Mutating a minibinder against a WGR domain

The starting design is a helical minibinder of 91 residues, set against a WGR domain-containing protein from an Acidobacteriota bacterium.

Target sequence: MIVEERLFEHPQQASRVRLVVYDKPAGLSHVEGMPDDAGYLVTEEWWGAGKVVKTLGFYPDRAAALERLAGRAEELERQRYRPVVAPAA

Starting binder: MNPILREIRRLMRIIKYDRRASKRELFRRFVRLIRRIAREYGEDVMESPSAVIREARFLKNSSSTRALKQFLFLILFILENNIERYLRRRQ

Backbone model:
């Protein structure tokens, strides 16, 4: 399940970045650094730019996952990405 | 059950549990499913099917079976969640 989603785009490039926290159930695994245990997966998803997906981390605690997402969002803003209104859930 | 979600979950199980599946077989199944998802759901679920397929092809050709499996599984997990969100919005 998607717990949190923030969308960004660069004003001068045709690229969008999506930062997501997923509530991952037990038994889904074998992504780098992600155990079989339940927890929170944080991703950086690139749409239209050479990369496709990067795993930012996996956390047992929701607050830790949200903090990781917020930290990456701040980095993107420093790199001149601007937040875009994401579609409602 | 939604047929595409069923197929996503089936391929995820093959990736996780079927030790006999080759990189070529996994890639072929993945591409077929990606194209089907793109036709059914469009950009609301997957903005760049070609980028996903290109990365999968690169890993099939240039990396271990484990690296390919990790990428495919991650993409299928993401698509499962995106489709589930898409379907909730239409209720």
């Amino acid at each position: 399940m998607i717990v949190e989603e923030r969308l960004f785009e660069h004003p001068q490039q045709a690229s969008r970045v999506r930062l997501v926290v997923y509530d991952k159930p037990a038994g889904l695994s074998h992504v780098e650094g992600m155990p079989d245990d339940a927890g929170y997966l944080v991703t950086e998803e690139w749409w239209g730019a050479g990369k496709v997906v990067k795993t930012l981390g996996f956390y047992p605690d929701r607050a830790a996952a949200l903090e990781r997402l917020a930290g990456r969002a701040e980095e993107l803003e420093r790199q001149r990405y601007r937040p875009v209104v994401a579609p409602a859930a | 059950m939604n047929p595409i979600l069923r197929e996503i979950r089936r391929l995820m199980r093959i990736i996780k549990y079927d030790r006999r599946a080759s990189k070529r077989e996994l890639f072929r199944r993945f591409v077929r499913l990606i194209r089907r998802i793109a036709r059914e759901y469009g950009e609301d679920v997957m903005e760049s099917p070609s980028a996903v397929i290109r990365e999968a092809r690169f890993l099939k050709n240039s990396s271990s079976t484990r690296a390919l499996k990790q990428f495919l599984f991650l993409i299928l997990f993401i698509l499962e969640n995106n489709i589930e969100r898409y379907l909730r919005r239409r209720q």

The binder lays its fourth helix across the target's strands and an adjoining loop. Binder Phe77 sits among target Tyr22, Lys24, Leu28 and Leu41, while binder Ile78 meets target Tyr22, Glu45 and Val53. Further along, binder Arg85 pairs with target Glu5. Outside this helix, binder Lys16 reaches the target loop around Gly27, and binder Glu47 forms a salt bridge with target Arg16.

No measurements stand behind these structures or binding outcomes; all are predictions. Every mutation is in the binder, and each mutant is compared with the parent, the best design up to that point.

1. With Asn2→Asp/Met46→Ile/Glu47→Phe/Asn82→Gln, the binder is predicted to bind more tightly. Phe47 gives up the salt bridge but lies against target Arg18, Glu45 and Trp47, with a backbone hydrogen bond to the tryptophan. Gln82, longer than asparagine, contacts target Ile2 and Arg18 and hydrogen-bonds to Tyr22. Asp2 and Ile46 make no lasting contact, so positions 47 and 82 are the likelier contributors. This mutant becomes the parent.

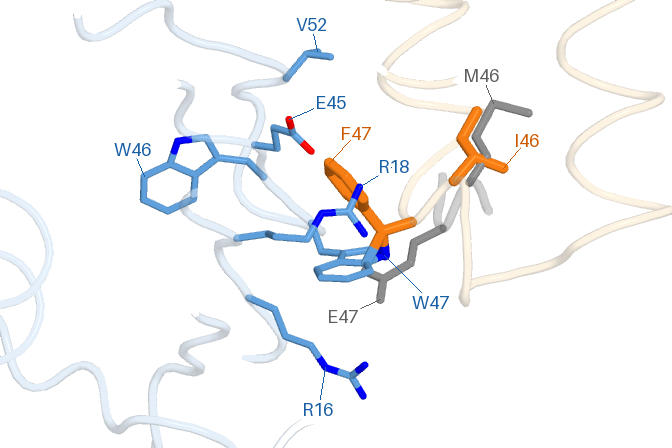
Glu47→Phe and Met46→Ile near target Arg16, Arg18, Glu45 and Trp47, with old side chains gray, new ones orange and target residues blue. The close-ups each come from a single predicted structure, whose polar contacts are dashed; the text counts only contacts that most of the models share.

2. The predicted affinity of Ala51→Ser/Glu55→Leu/Phe73→Arg/Phe77→Asn falls far below the parent's, and the mutant has no reliable placement on the target. In the parent, Phe73 touches target Val31 and Phe77 fills the pocket between target Tyr22 and Leu28. Putting charged or polar groups on these largely hydrophobic surfaces probably costs more than the changes beside target Val52.

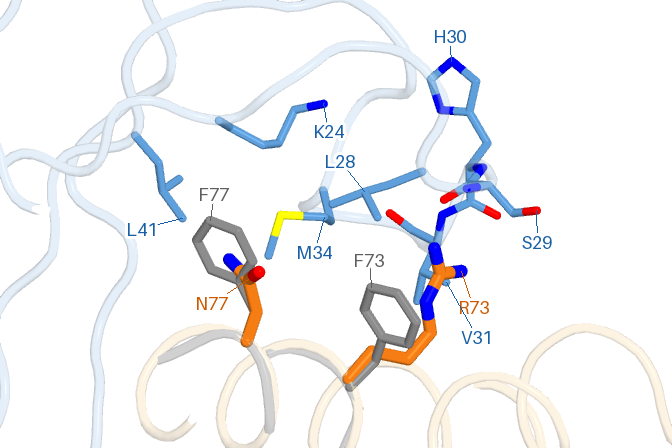
Phe77→Asn and Phe73→Arg, laid onto the parent's pose, near target Lys24, Leu28, Val31 and Leu41.

3. The Lys16→Leu/Glu43→Arg/Phe77→Tyr form is modelled to grip less tightly. Tyr77 keeps the phenylalanine's partners and adds target Met34, so the pocket appears to accept another aromatic ring. Leu16 loses the lysine's hydrogen bonds to target Gly27 and Ser29 and settles against His30, while Arg43 makes no persistent contact. Either the lost bonds or the cost of burying a hydroxyl could explain the decline.

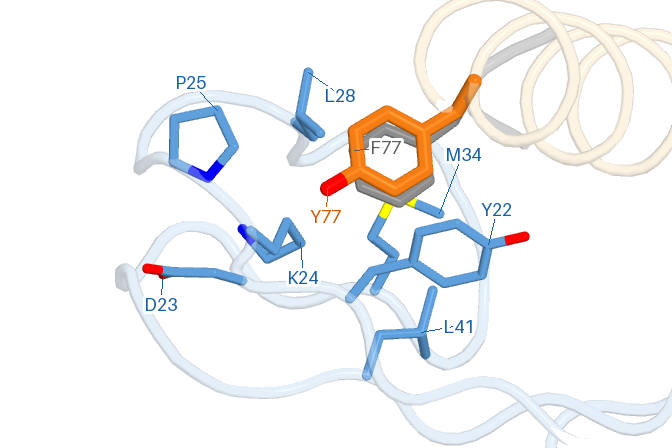
Phe77→Tyr among target Tyr22, Lys24, Leu28, Met34 and Leu41.

4. For Phe47→Pro/Gln82→Asp/Arg85→His, the computed interface binds far worse. Pro47 retains only target Trp47 and, lacking an amide hydrogen, cannot donate a backbone hydrogen bond. Asp82 pairs with target Arg18, but loses the bond to Tyr22 and comes close to the negative Glu45. His85 still touches target Ile2 but has no salt bridge to Glu5. Each change gives up something plausibly useful.

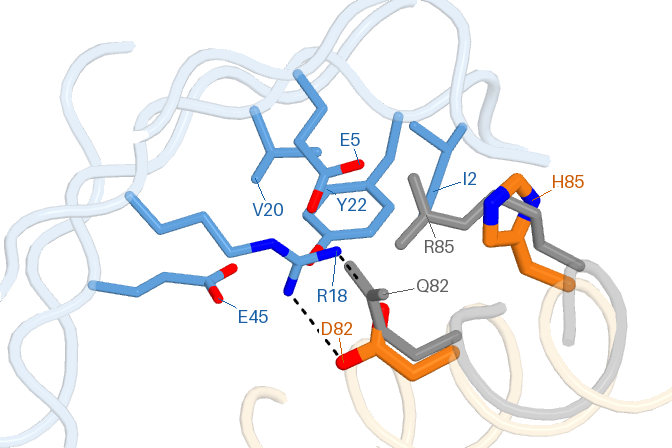
Gln82→Asp and Arg85→His near target Ile2, Glu5, Arg18, Tyr22 and Glu45.

5. Tyr17→Gln/Ser48→Trp/Ile78→Asn/Gln82→Asp likely makes a far looser binder, with no dependable predicted pose. The parent's Ile78 covers target Tyr22, Glu45 and Val53, a job to which a small amide is poorly suited. Asp82 again shortens a well-connected side chain, and Trp48 may crowd target Trp47, where only a serine sat.

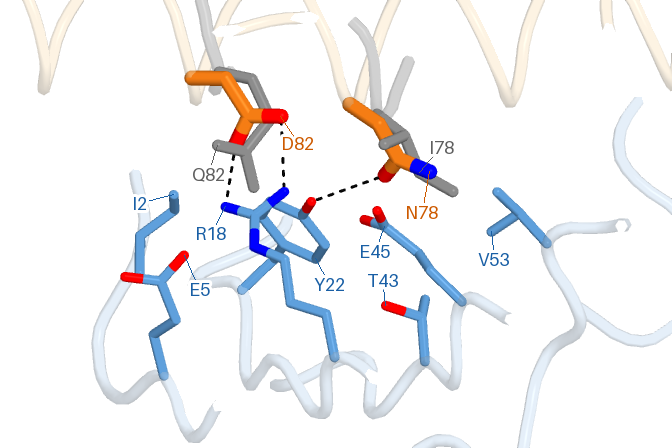
Gln82→Asp and Ile78→Asn near target Arg18, Tyr22, Glu45 and Val53.

6. Phe47→Gln/Phe77→Val greatly weakens predicted binding and leaves the binder's position uncertain. Valine is hydrophobic, but probably too short to span target Tyr22, Lys24, Leu28 and Leu41 as the ring does. That suggests size matters at 77, although the simultaneous loss of the ring beside target Trp47 prevents a clean assignment.

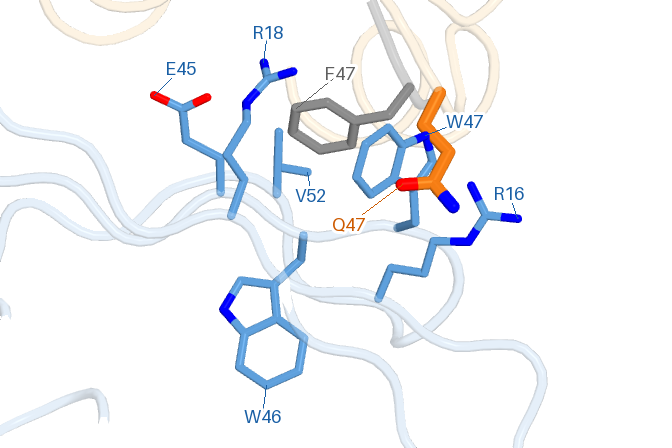
Phe47→Gln, laid onto the parent's pose, near target Arg18, Glu45 and Trp47.

7. Once Arg9→Leu/Ala51→Asp is introduced, the binder is expected to hold the target more tightly. Neither residue at position 9 engages the target, and Asp51 only grazes target Gly48 and Val52, much as alanine grazed Val52. The contacts do not explain the gain. Both mutations are carried forward in the new parent.

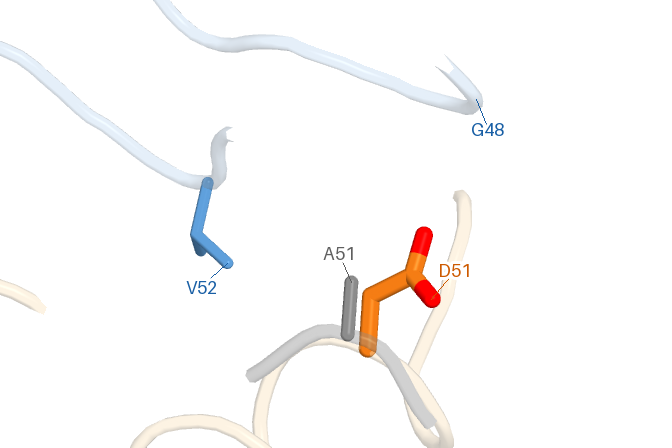
Ala51→Asp beside target Gly48 and Val52.

8. The computed affinity of Phe77→Asp/Ile78→His trails the parent's by a wide margin, and no convincing complex emerges. Both mutations remove nonpolar side chains from target Tyr22, in the middle of the interface. Aspartate might conceivably pair with target Lys24, but burying its charge beside Leu28 and Leu41 should be expensive.

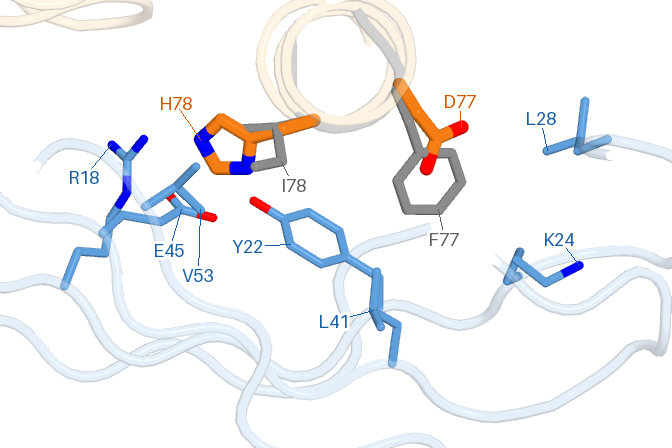
Ile78→His and Phe77→Asp, laid onto the parent's pose, around target Tyr22, Lys24, Leu28, Leu41 and Glu45.

9. The Lys16→Ile/Ile78→Glu/Asn81→Tyr/Gln82→Ile form has a far weaker predicted grip and no trustworthy pose. Glu78 would face target Glu45, like charge against like. Isoleucine cannot reproduce the side-chain hydrogen bonds of Lys16 to target Gly27, or of Gln82 to target Glu5 and Tyr22. Tyr81 also replaces the asparagine that bonds to the backbone of target Met1, so there are several possible causes.

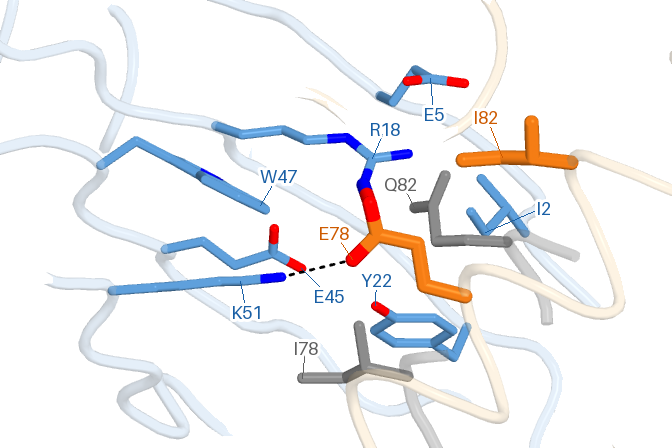
Ile78→Glu and Gln82→Ile near target Glu5, Arg18, Tyr22 and Glu45.

10. For Phe47→Lys/Arg66→Lys/Gln82→Asn, the modelled interface binds much worse. Lys66 preserves the salt bridge to target Glu32 and looks the mildest change. Lys47 stays on target Trp47 but loses Leu7, which this parent's phenylalanine touches. Asn82 hydrogen-bonds to target Arg18 yet no longer reaches Ile2, Glu5 or Tyr22, suggesting that length matters here. Binder Phe77 also slips off target Leu28.

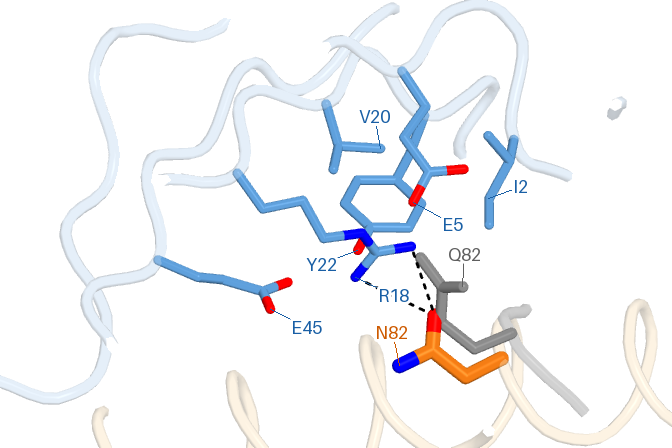
Gln82→Asn near target Ile2, Glu5, Arg18 and Tyr22.

11. Ser48→Pro/Ile75→Ser/Phe77→Asn is predicted to give a much looser binder, which finds no settled position. Asparagine again displaces the ring from the pocket by target Tyr22, and serine strips away Ile75's contact with target Val53. Lost hydrophobic surface is the simplest reading, though Pro48 could also distort the binder loop next to target Trp47.

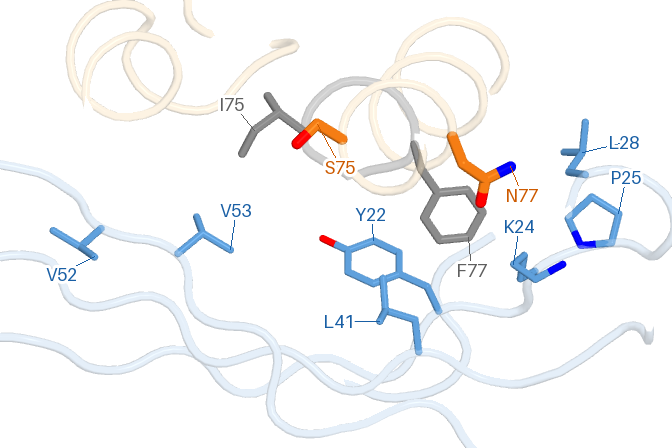
Phe77→Asn and Ile75→Ser near target Tyr22, Leu28, Leu41 and Val53.

12. Phe71→His/Asn81→Glu weakens computed binding. Glu81 keeps the hydrogen bond to the backbone of target Met1 and the contact with Tyr22, so little seems lost there. His71, however, leaves target Val52, which the phenylalanine covered, and binder Leu74 loses target Thr55. The more polar ring at 71 is the likelier cause, though it is not tested alone.

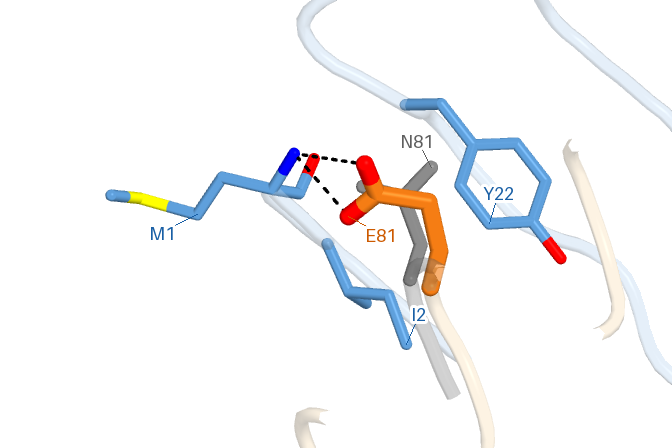
Asn81→Glu beside target Met1, Ile2 and Tyr22.

13. With Phe73→Tyr/Gln82→Glu/Arg88→Phe in place, the binder is expected to bind far more loosely. Glu82 gains a salt bridge to target Arg18, but gives up glutamine's hydrogen bonds and sits near both Glu5 and Glu45. As with aspartate, the neighbouring acids seem to outweigh the arginine. Tyr73 bonds to the backbone of target Leu28 while losing Ser29 and Val31, and Phe88 drops a faint contact with target Met1.

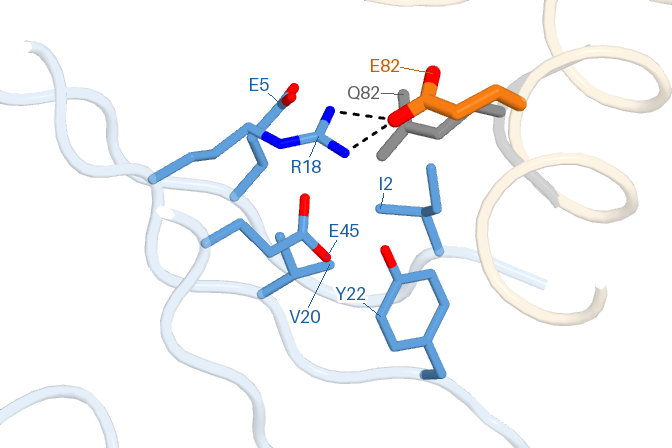
Gln82→Glu among target Glu5, Arg18, Tyr22 and Glu45.

14. The affinity predicted for Glu55→Val/Arg66→Glu/Phe77→Glu lies far below the parent's, with no credible docking arrangement. Glu66 would turn the salt bridge with target Glu32 into a repulsion, and Glu77 puts a charge into the pocket lined by target Leu28 and Leu41. Either could suffice, leaving the effect of Val55, beside target Val52, unknown.

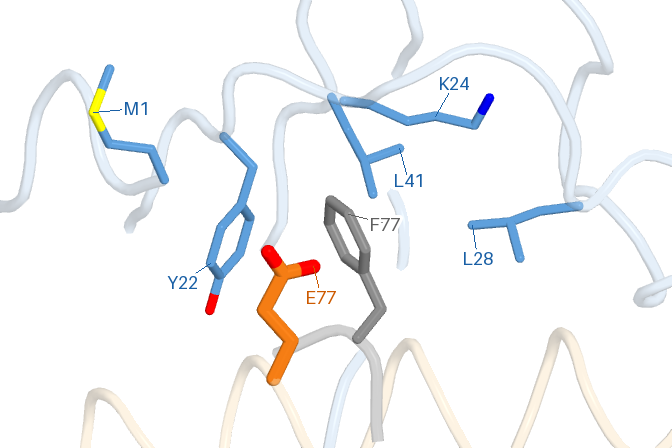
Phe77→Glu near target Tyr22, Lys24, Leu28 and Leu41.

15. The Lys16→Arg/Gln82→Tyr/Arg90→Ile form is modelled to grip more tightly. Tyr82 lies against target Ile2, Glu5, Arg18 and Tyr22 and hydrogen-bonds to Glu5 and Arg18; a broad, uncharged ring with a hydroxyl seems well suited to this mixed patch. Arg16 keeps the bond to target Gly27 and moves from Ser29 and His30 onto Leu28, while Ile90 stays out of contact. The binder loop also shifts: Phe47 largely withdraws as Asp44 and Ile46 make backbone hydrogen bonds to target Trp47 and Arg18, respectively. All these mutations pass into the new parent.

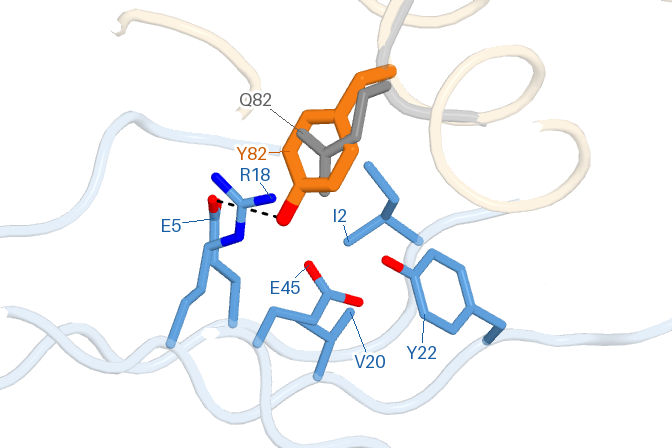
Gln82→Tyr among target Ile2, Glu5, Arg18 and Tyr22.

16. For Arg16→Lys/Tyr82→Asn, the interface is predicted to bind far worse. Both positions return to their starting residues. Lys16 remains well engaged, bonding to target Gly27 and pairing with Asp36. Asn82 keeps only a hydrogen bond to target Arg18, and the backbone bonds from binder Asp44 and Ile46 disappear. This points to position 82, without isolating it.

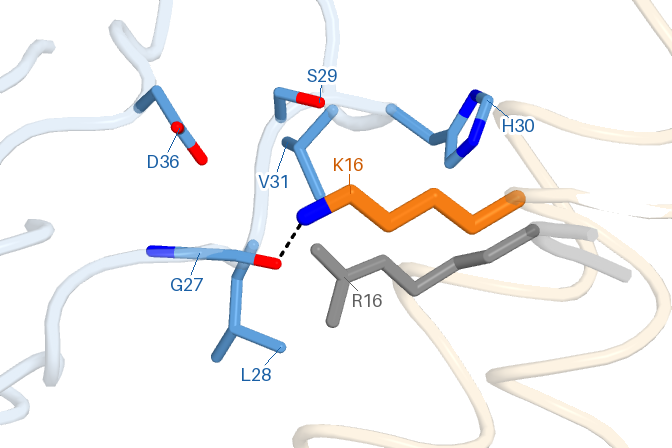
Arg16→Lys beside target Gly27, Leu28, His30 and Asp36.

17. Arg16→Trp/Val45→Gln/Phe47→Trp/Leu74→Met likely loosens binding greatly in the model. Trp16 forfeits the arginine's hold on target Gly27 and Leu28, and Gln45 makes no lasting contact. The new tryptophan at 47 does rest on target Trp47, and Met74 adds target Leu41 to Val53. Those gains apparently cannot offset the loss at 16 and of the backbone bonds from binder Asp44 and Ile46.

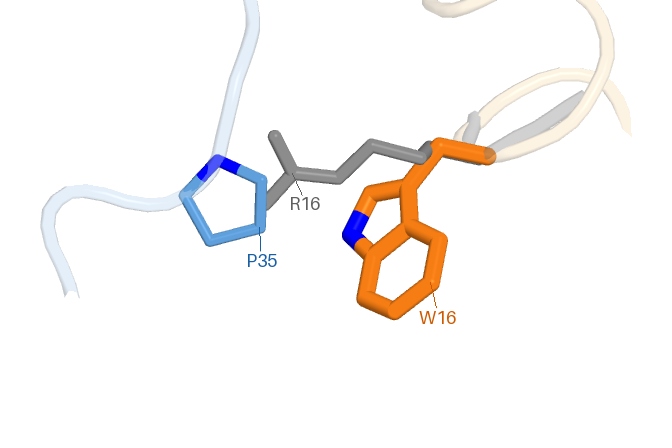
Arg16→Trp, with the parent laid onto the mutant's pose, near target Pro35.

18. Arg66→Ser/Leu74→Ala/Ile78→Phe/Tyr82→Ala sharply weakens predicted binding, and the pose becomes unreliable. The smaller side chains would give up the salt bridge to target Glu32, the cover over Val53 and the network around Arg18. Phe78 may be too bulky between target Tyr22 and Glu45, but so much else is removed that this remains a guess.

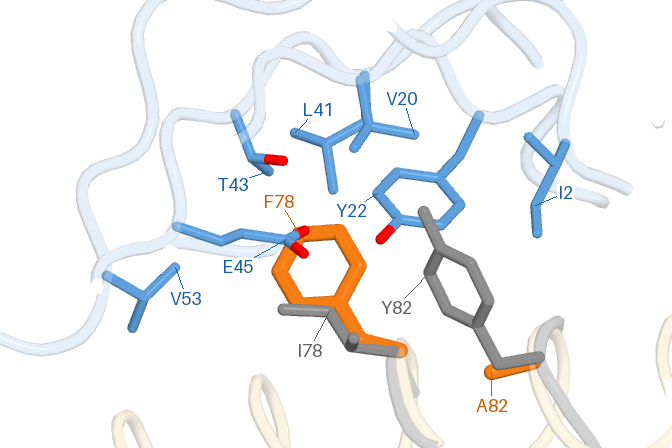
Ile78→Phe and Tyr82→Ala, laid onto the parent's pose, near target Ile2, Tyr22, Glu45 and Val53.

The best design overall is mutant 15, with a confidently modelled interface and predicted binding far stronger than at the start. It carries Asn2→Asp/Arg9→Leu/Lys16→Arg/Met46→Ile/Glu47→Phe/Ala51→Asp/Asn82→Tyr/Arg90→Ile.

Final binder: MDPILREILRLMRIIRYDRRASKRELFRRFVRLIRRIAREYGEDVIFSPSDVIREARFLKNSSSTRALKQFLFLILFILENYIERYLRRIQ

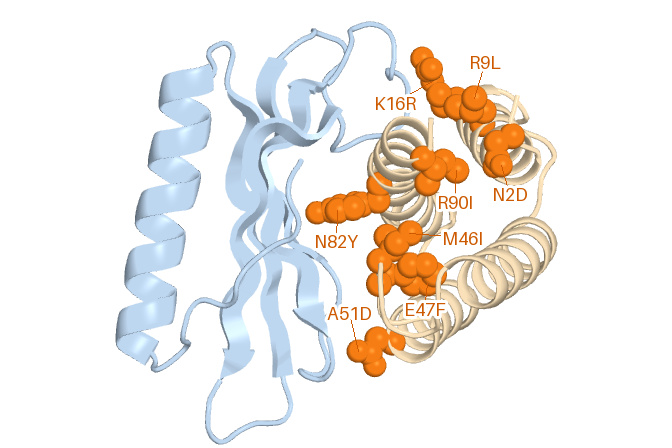
The final complex, with the target pale blue, the binder pale orange and side chains that differ from the start as orange spheres.

Since mutations always come in groups, what this target wants is inferred from recurring patterns. The predictions favor a hydrophobic face on the binder's fourth helix, centred on Phe77 in the pocket of target Tyr22, Lys24, Leu28 and Leu41, with Ile78 beside it. Binder Phe71, Leu74 and Ile75 extend that face over target Val52 and Val53, and Phe73 covers target Leu28 and Val31. At binder position 82 they favor a long, uncharged side chain that can hydrogen-bond, with tyrosine in the best design and glutamine before it.

Around this core, the favored designs keep arginine or lysine at 16 for the backbone of target Gly27, Asn81 for that of target Met1, and positive charges at 66 and 85 for target Glu32 and Glu5. They also keep the binder loop from 44 to 48 against target Arg18 and Trp47, in the end largely through its backbone. The predictions argue against small or charged residues at 77, polar ones at 78, short or acidic ones at 82, and any swap that gains a salt bridge to target Arg18 by placing an acid beside target Glu5 or Glu45.